# Fitting a minibinder to a DALR domain

The surface this binder covers is built from helices and neighboring loops, with hydrophobic side chains lying among polar and charged ones. It belongs to the DALR anticodon-binding domain-containing protein from a Treponema endosymbiont of Eucomonympha sp.

Target sequence: KESLSFNGNTGPYLQYMGARISSVLRKAGGSAGGECAAERAAVLTHDAEWTLLKLLGGFPAAVEKAARDFDPSAVAGLLYDTAKAFAVFYRECPILNADGAELRTARLALAECTRTALRNGMSLILVPFLETM

Starting minibinder, 83 residues: MSEELEEVVEKAAEILEKGKDGDPADTIIALMKLLKEYTERAEERGDPELAEKIAEVIREFMDEVLEVWFGPFKDLIELARSR

Co-folded model of the target and the binder:
């Protein structure tokens, strides 16, 4: 339980990862609309992709808990874990140079989904999201 | 449906409409305040059954907000939760 405590270094780390994801998405130049990537999710088979996906899937429950308890701790912990999982995903799963257009599109969708979760979750815990750093 | 429940539905729908161009976190906070207000009223009147129905209704609206939390990536998240 104490390992889920939010500390002063977590906010800057979240801001850094948000800016990094934003940079990747800017370099892609894509306005995918998101829909194509969702349809192609079956190509995501790497362990790092699935670790990140499972954490993202936990956000509805974390938000409900934070709202019910008037306590952002569950969201803060999940944000930290998600940012860490994205760092692993980013290193192990090339996004812009993915092997094939379908995998590239799916990995970009996963990155955009992660940015969305970070932006919305960070707003809940009053940490400003930074587009650039 | 009771007058209280109809009022809660109306207010929750207004909250979602007002928040659709904004931060979904703010919309969740507004729904949470509505939940607290109306469930406390019901409990003060000794009507815990109504409080439970109010909570159920507001939870459904919160789920709608959470459906758009990821926007077009809903299917991607659903796949993750099934595995």
């Amino acid at each position: 339980k104490e390992s889920l405590s939010f500390n002063g270094n977590t906010g800057p780390y979240l801001q850094y990862m948000g800016a990094r994801i934003s940079s990747v998405l800017r370099k892609a130049g894509g306005s995918a609309g998101g829909e194509c990537a969702a349809e192609r999710a079956a190509v995501l088979t790497h362990d790092a992709e699935w670790t990140l996906l499972k954490l993202l899937g936990g956000f509805p429950a974390a938000v409900e808990k934070a709202a019910r308890d008037f306590d952002p701790s569950a969201v803060a912990g999940l944000l930290y874990d998600t940012a860490k999982a994205f760092a692993v995903f980013y290193r192990e799963c090339p996004i812009l140079n993915a092997d094939g257009a379908e995998l590239r599109t799916a990995r970009l969708a996963l990155a955009e989904c992660t940015r969305t979760a970070l932006r919305n979750g960070m707003s809940l815990i009053l940490v400003p999201f930074l587009e650039t750093m | 449906m009771s007058e209280e429940l109809e009022e809660v539905v109306e207010k929750a729908a207004e909250i979602l409409e007002k928040g659709k161009d904004g931060d979904p976190a703010d919309t969740i906070i507004a729904l949470m305040k509505l939940l607290k207000e109306y469930t406390e009223r019901a409990e003060e009147r000794g009507d815990p059954e109504l409080a439970e129905k109010i909570a159920e209704v507001i939870r459904e609206f919160m789920d709608e907000v959470l459906e758009v939390w990821f926007g077009p990536f809903k299917d991607l998240i659903e796949l993750a939760r099934s595995r």

Every structure here is predicted, and every change in binding is a model's assessment, not a measurement. Each variant is made from the running best and compared with it. Residues belong to the binder unless identified as the target's.

## 1. Trp69Met/Phe73Met

Problem: The starting design cannot be placed reliably, so the contacts of Trp69 in helix 3 and Phe73 in the following loop are unknown. What do two methionines do?

Solution: The variant ranks better and becomes the running best. Met69 meets target Asn120 and Leu124, with a backbone hydrogen bond to the former. Met73 lies against target Cys36, Leu56, Cys113, Thr116 and Ala117. Flexible chains may fit where rigid rings cannot.

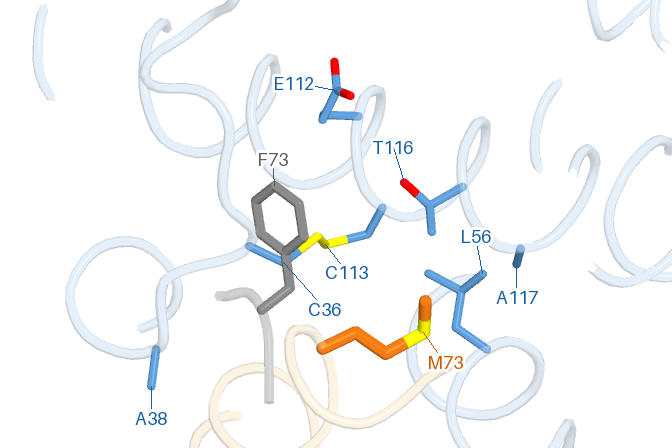
Phe73Met near target Leu56 and Cys113, with the old side chain gray, the new orange and target residues blue. The close-ups each come from a single predicted structure, whose polar contacts are dashed; the description keeps to bonds found in a majority of the models.

## 2. Ala25Met/Pro72Trp

Problem: Ala25 in helix 2 touches target Ser123 and Leu124, while loop residue Pro72 grazes target Cys36. What if both grow?

Solution: Predicted binding is far weaker, and no reliable pose remains. Crowding or the loss of proline's rigidity could be responsible.

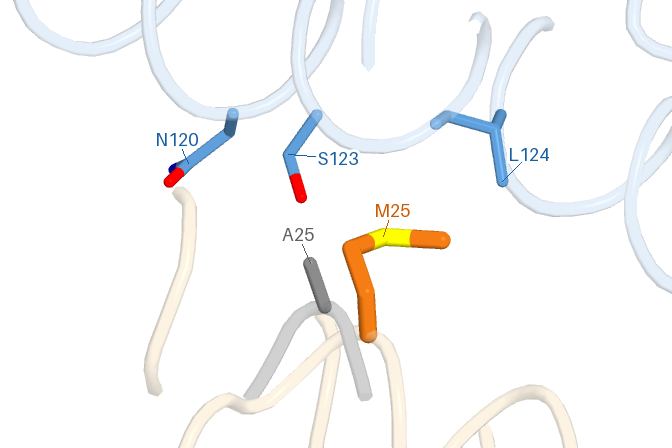
Ala25Met near target Ser123 and Leu124.

## 3. Asp63Leu/Leu66Ile

Problem: In helix 3, Asp63 lies near target Glu64, and Leu66 contacts target Pro60, Val63 and Glu64. How do leucine and isoleucine compare?

Solution: Predicted affinity is higher, so both stay. Ile66 keeps the same partners, and Leu63 just brushes target Glu64, plausibly relieving repulsion between two acids. Elsewhere, Asp23 gains a hydrogen bond to target Ser123.

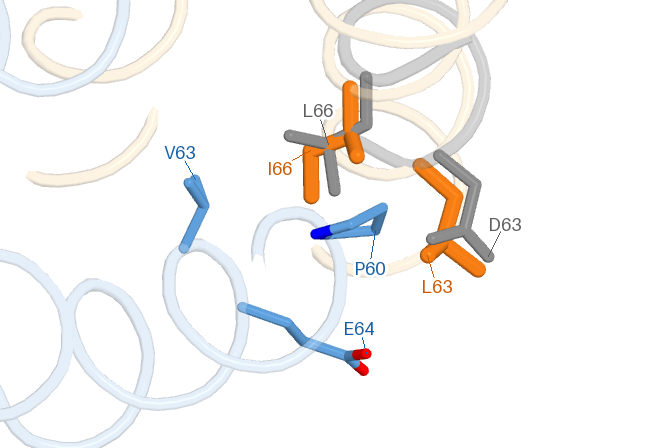
Asp63Leu/Leu66Ile near target Pro60, Val63 and Glu64.

## 4. Asp23Leu/Met32Ile

Problem: Loop residue Asp23 bonds to target Ser123, and Met32 in helix 2 touches target Ala67 and Phe70. What do branched hydrocarbons change?

Solution: The ranking is essentially unchanged, and the running best stands. Ile32 retains both partners while Leu23 makes no lasting contact, suggesting that the aspartate's hydrogen bond is dispensable here.

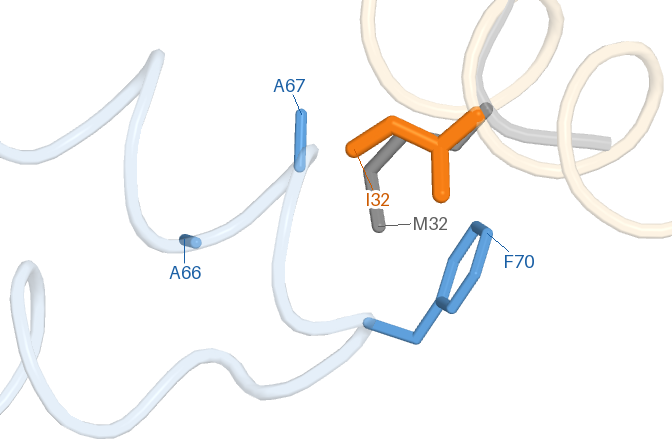
Met32Ile near target Ala67 and Phe70.

## 5. Ala25Ser/Arg83Ala

Problem: Ala25 rests against target Ser123 and Leu124. Terminal Arg83 touches target Trp50 and bonds to the backbone of target Ala42 and Leu44. How do serine and alanine fare?

Solution: This variant ranks lower. Ser25 adds a hydrogen bond to target Ser123, but Ala83 reaches only target Ala42. The arginine's lost contacts may outweigh the gain.

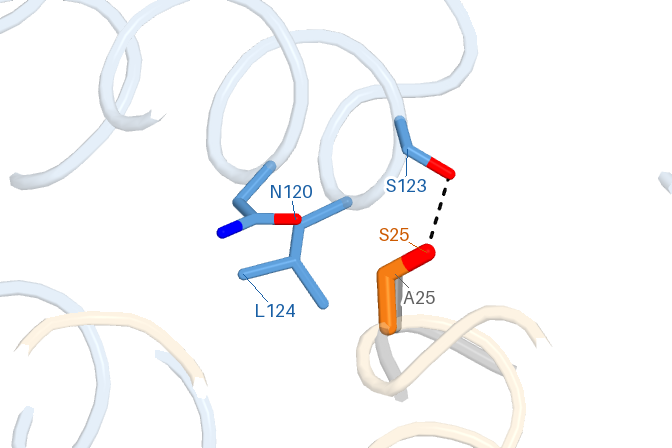
Ala25Ser near target Ser123 and Leu124.

## 6. Met62Ile/Leu76Val

Problem: Met62 in helix 3 touches target Ala67, and Leu76 in helix 4 meets target Cys36, Ala41 and Leu53. What follows from shortening both?

Solution: Stronger predicted binding makes this the running best. Ile62 still touches target Ala67. Val76 trades target Ala41 for Leu56 and Cys113, perhaps letting its helix settle closer.

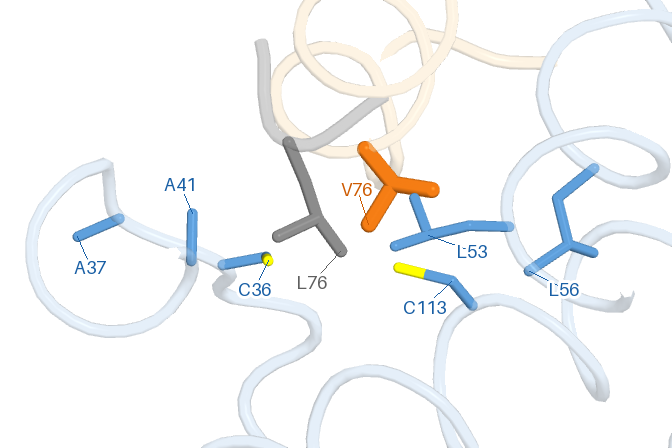
Leu76Val near target Leu53, Leu56 and Cys113.

## 7. Ile29Leu/Met69Arg/Leu79Asn

Problem: Ile29 in helix 2 skims target Leu124, Met69 contacts target Asn120 and Leu124, and Leu79 in helix 4 covers target Ala41, Trp50 and Leu53. What do an isomer and two polar residues bring?

Solution: The design ranks far worse and has no dependable placement. Putting polar groups against hydrophobic patches is a likely cause.

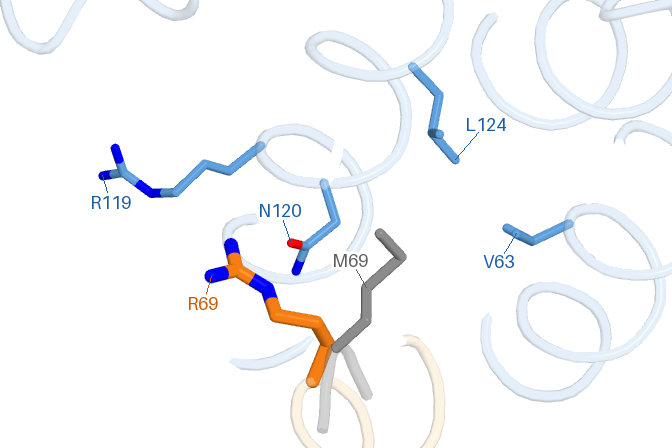
Met69Arg, laid onto the earlier design's pose, near target Asn120 and Leu124.

## 8. Val76Ile/Arg83Trp

Problem: Val76 touches target Cys36, Leu53, Leu56 and Cys113, while Arg83 now meets target Trp50 and Lys54. How does added bulk affect them?

Solution: Predicted affinity is lower. Ile76 loses target Leu56, Trp83 finds no stable partner, and Ala80 loses its backbone bond to target Lys54. Either mutation could unsettle helix 4.

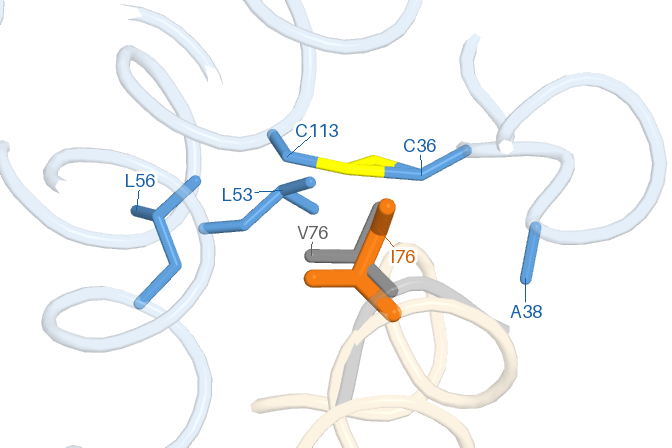
Val76Ile near target Leu53, Leu56 and Cys113.

## 9. Asp23Leu/Phe70Ile

Problem: Asp23 bonds to target Ser123, and the binder's Phe70 in helix 3 spans target Phe59, Pro60, Val63 and Asn120. What if both become aliphatic?

Solution: The result ranks worse. Leu23 touches target Asn120, but Ile70 keeps only target Pro60. Since variant 4 tolerates Asp23Leu, the missing ring is the likelier cause.

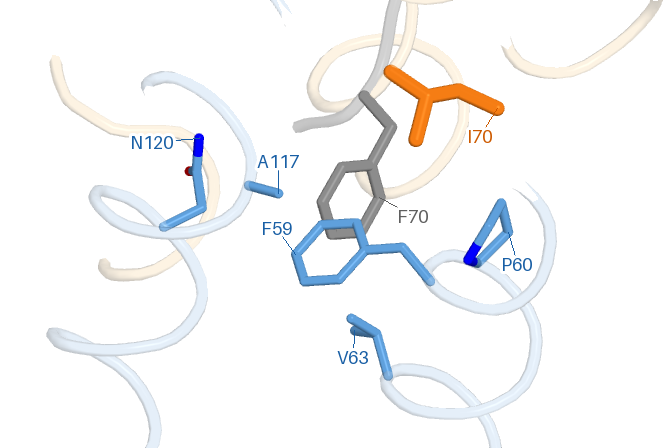
Phe70Ile near target Phe59, Pro60 and Val63.

## 10. Leu35Ile/Phe70Leu

Problem: Leu35 in helix 2 touches the target's Phe70, while the binder's Phe70 covers the patch around target Pro60. How do isoleucine and leucine serve?

Solution: Modelled binding is far weaker, with no trustworthy pose. Leucine may be unable to replace the broad aromatic face, though Ile35 could contribute.

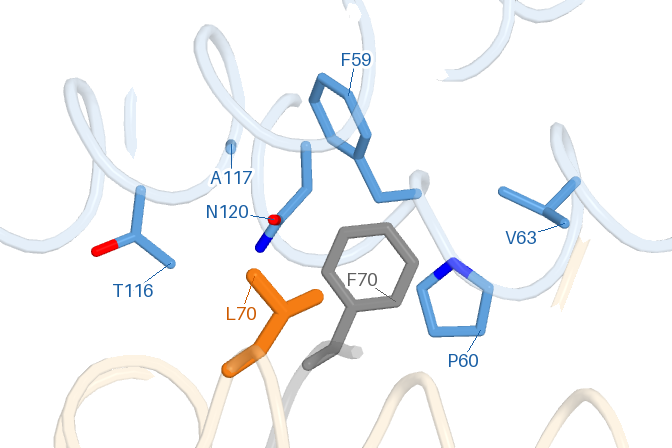
Phe70Leu near target Phe59, Val63 and Asn120.

## 11. Pro24Thr/Phe70Glu

Problem: Pro24 in helix 2 lightly contacts target Asn120, which the binder's Phe70 also touches. What happens with threonine and glutamate?

Solution: The variant ranks far lower and cannot be docked with confidence. Burying a charge in the ring's largely hydrophobic site is probably costly.

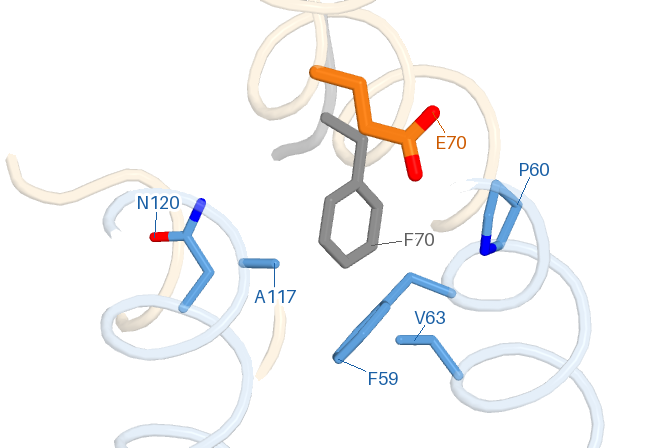
Phe70Glu near target Phe59, Pro60 and Val63.

## 12. Leu63Thr/Asp75Met/Ala80Glu

Problem: Leu63 touches target Glu64. In helix 4, Asp75 meets target Cys36, and Ala80 meets target Leu53 and Lys54. What does redistributing polarity do?

Solution: Predicted affinity is far lower. Met75 adds target Ala38, and Glu80 lies against target Lys54 and Gly57. Thr63 keeps only faint contact, and Arg83 loses its bond to target Lys54. These changes do not clearly explain so large a drop.

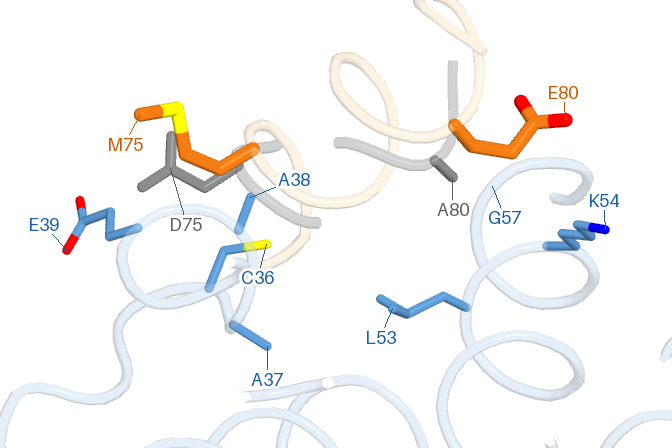
Asp75Met/Ala80Glu near target Cys36, Ala38 and Lys54.

## 13. Leu35Gln/Ala55Lys

Problem: Leu35 leans on target Phe70, while Ala55 in helix 3 has no consistent partner. How do two polar replacements fare?

Solution: The pair ranks higher and is carried forward. Gln35 hydrogen-bonds to the backbone of target Ala67 and Arg68. Lys55 makes no lasting contact here, so the glutamine's amide seems the likelier contributor.

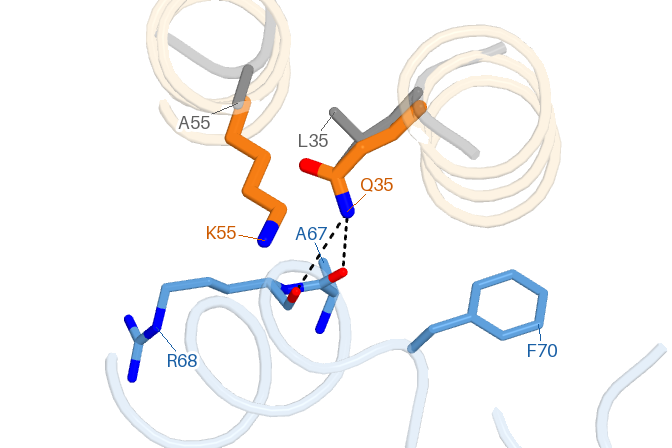
Leu35Gln/Ala55Lys near target Ala67, Arg68 and Phe70.

## 14. Met32Tyr/Val76Leu

Problem: Met32 contacts target Ala67 and Phe70, and Val76 sits among target Leu53, Leu56 and Cys113. What do larger residues do?

Solution: Predicted binding is much weaker. Tyr32 loses target Ala67, and Gln35 loses its bond to target Arg68. Leu76 gains target Cys36 and Ala41 but gives up target Leu56. Bulk may disturb both patches.

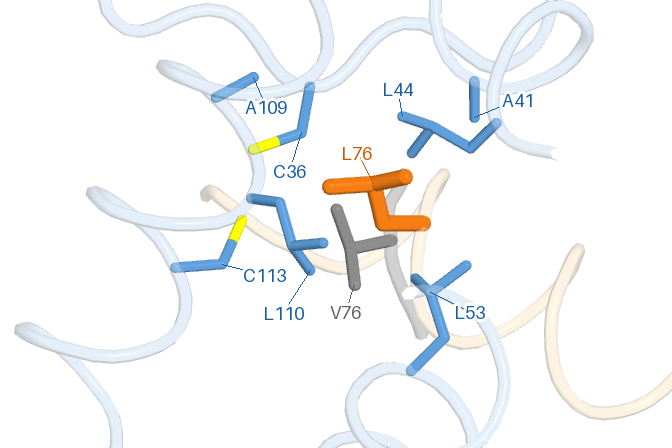
Val76Leu near target Cys36, Ala41 and Leu53.

## 15. Asp23Glu/Phe70Leu

Problem: Asp23 bonds to target Ser123, and the binder's Phe70 reaches target Phe59, Pro60, Val63 and Asn120. What comes of pairing a longer acid with leucine?

Solution: This combination ranks far worse. Glu23 forms a salt bridge with target Arg119, but Leu70 misses target Val63 and Asn120, and Met69 loses its backbone bond. Again, the ring's reach appears important.

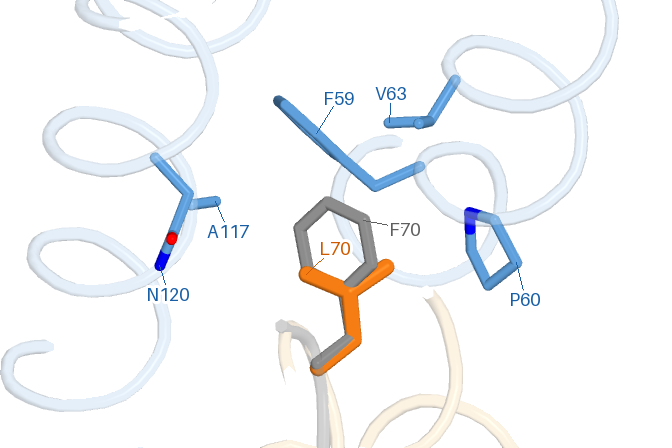
Phe70Leu near target Phe59, Pro60 and Asn120.

## 16. Asp23Thr/Val76Leu

Problem: With Asp23 bonded to target Ser123 and Val76 against target Leu53, Leu56 and Cys113, how do threonine and leucine compare?

Solution: Computed affinity is lower. Thr23 has no persistent contact, Leu76 again exchanges target Leu56 for Ala41, and Leu79 loses target Leu53. Valine probably fits this site more neatly.

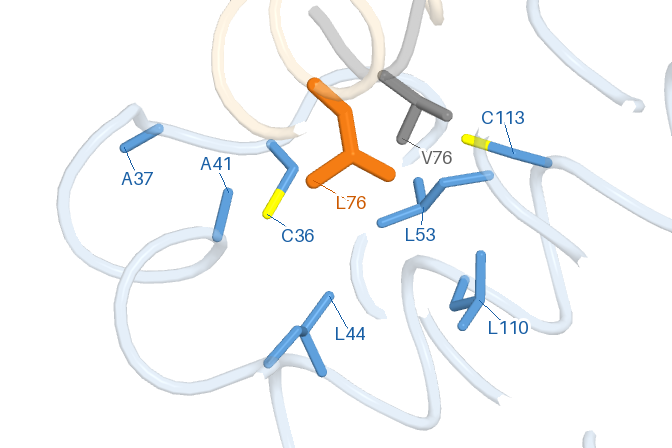
Val76Leu near target Ala41, Leu53 and Cys113.

## 17. Ile28Leu/Glu56Asp/Ile62Gln

Problem: Ile28 in helix 2 touches target Leu124. In helix 3, Glu56 lacks a regular partner and Ile62 meets target Ala67. What do an isomer, a shorter acid and an amide do?

Solution: Predicted binding is stronger, and all three are kept. Leu28 spans target Ala67 and Leu124, and Asp56 forms a salt bridge with target Arg68, while Gln62 only skims the surface. Added packing and charge pairing may both help.

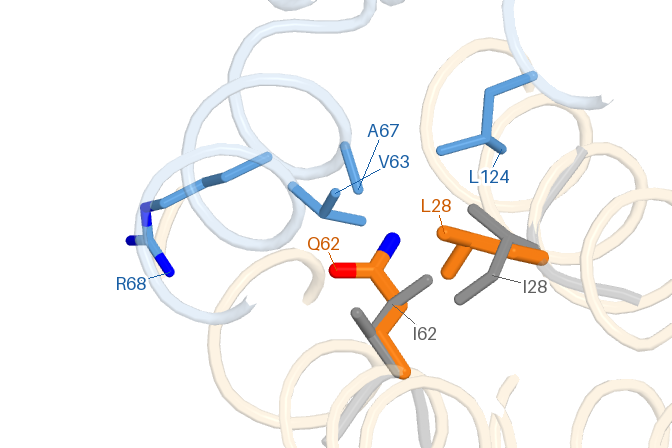
Ile28Leu/Ile62Gln near target Ala67, Arg68 and Leu124.

## What this target wants

Variant 17 is the overall best, ranking far better than the start, with a confidently predicted interface.

Final sequence: MSEELEEVVEKAAEILEKGKDGDPADTLIALMKLQKEYTERAEERGDPELAEKIKDVIREFQLEVIEVMFGPMKDVIELARSR

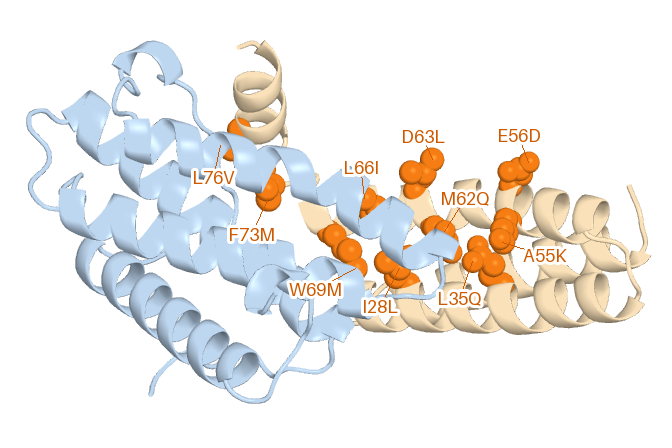
The final complex, with the target pale blue, the binder pale orange and side chains that differ from the start as orange spheres.

The predictions favor a hydrophobic center: an aromatic ring at binder position 70 and Ile66 over target Pro60 and Val63, flanked by flexible methionines at 69 and 73. Helix 4 does best with compact Val76 against target Leu56 and nonpolar Leu79 by target Trp50. Helix 2 adds small Ala25 and hydrophobic Leu28 and Met32.

Around this center, they favor matched polar groups: Gln35 for the target's backbone, Asp56 for target Arg68, and Arg83 near target Trp50 and Lys54, with no acid at 63 facing target Glu64.

They disfavor removing the ring at 70, enlarging 25 or 76, and making 69 or 79 polar. Because every variant combines mutations, each preference is an inference, best supported at positions 70 and 76.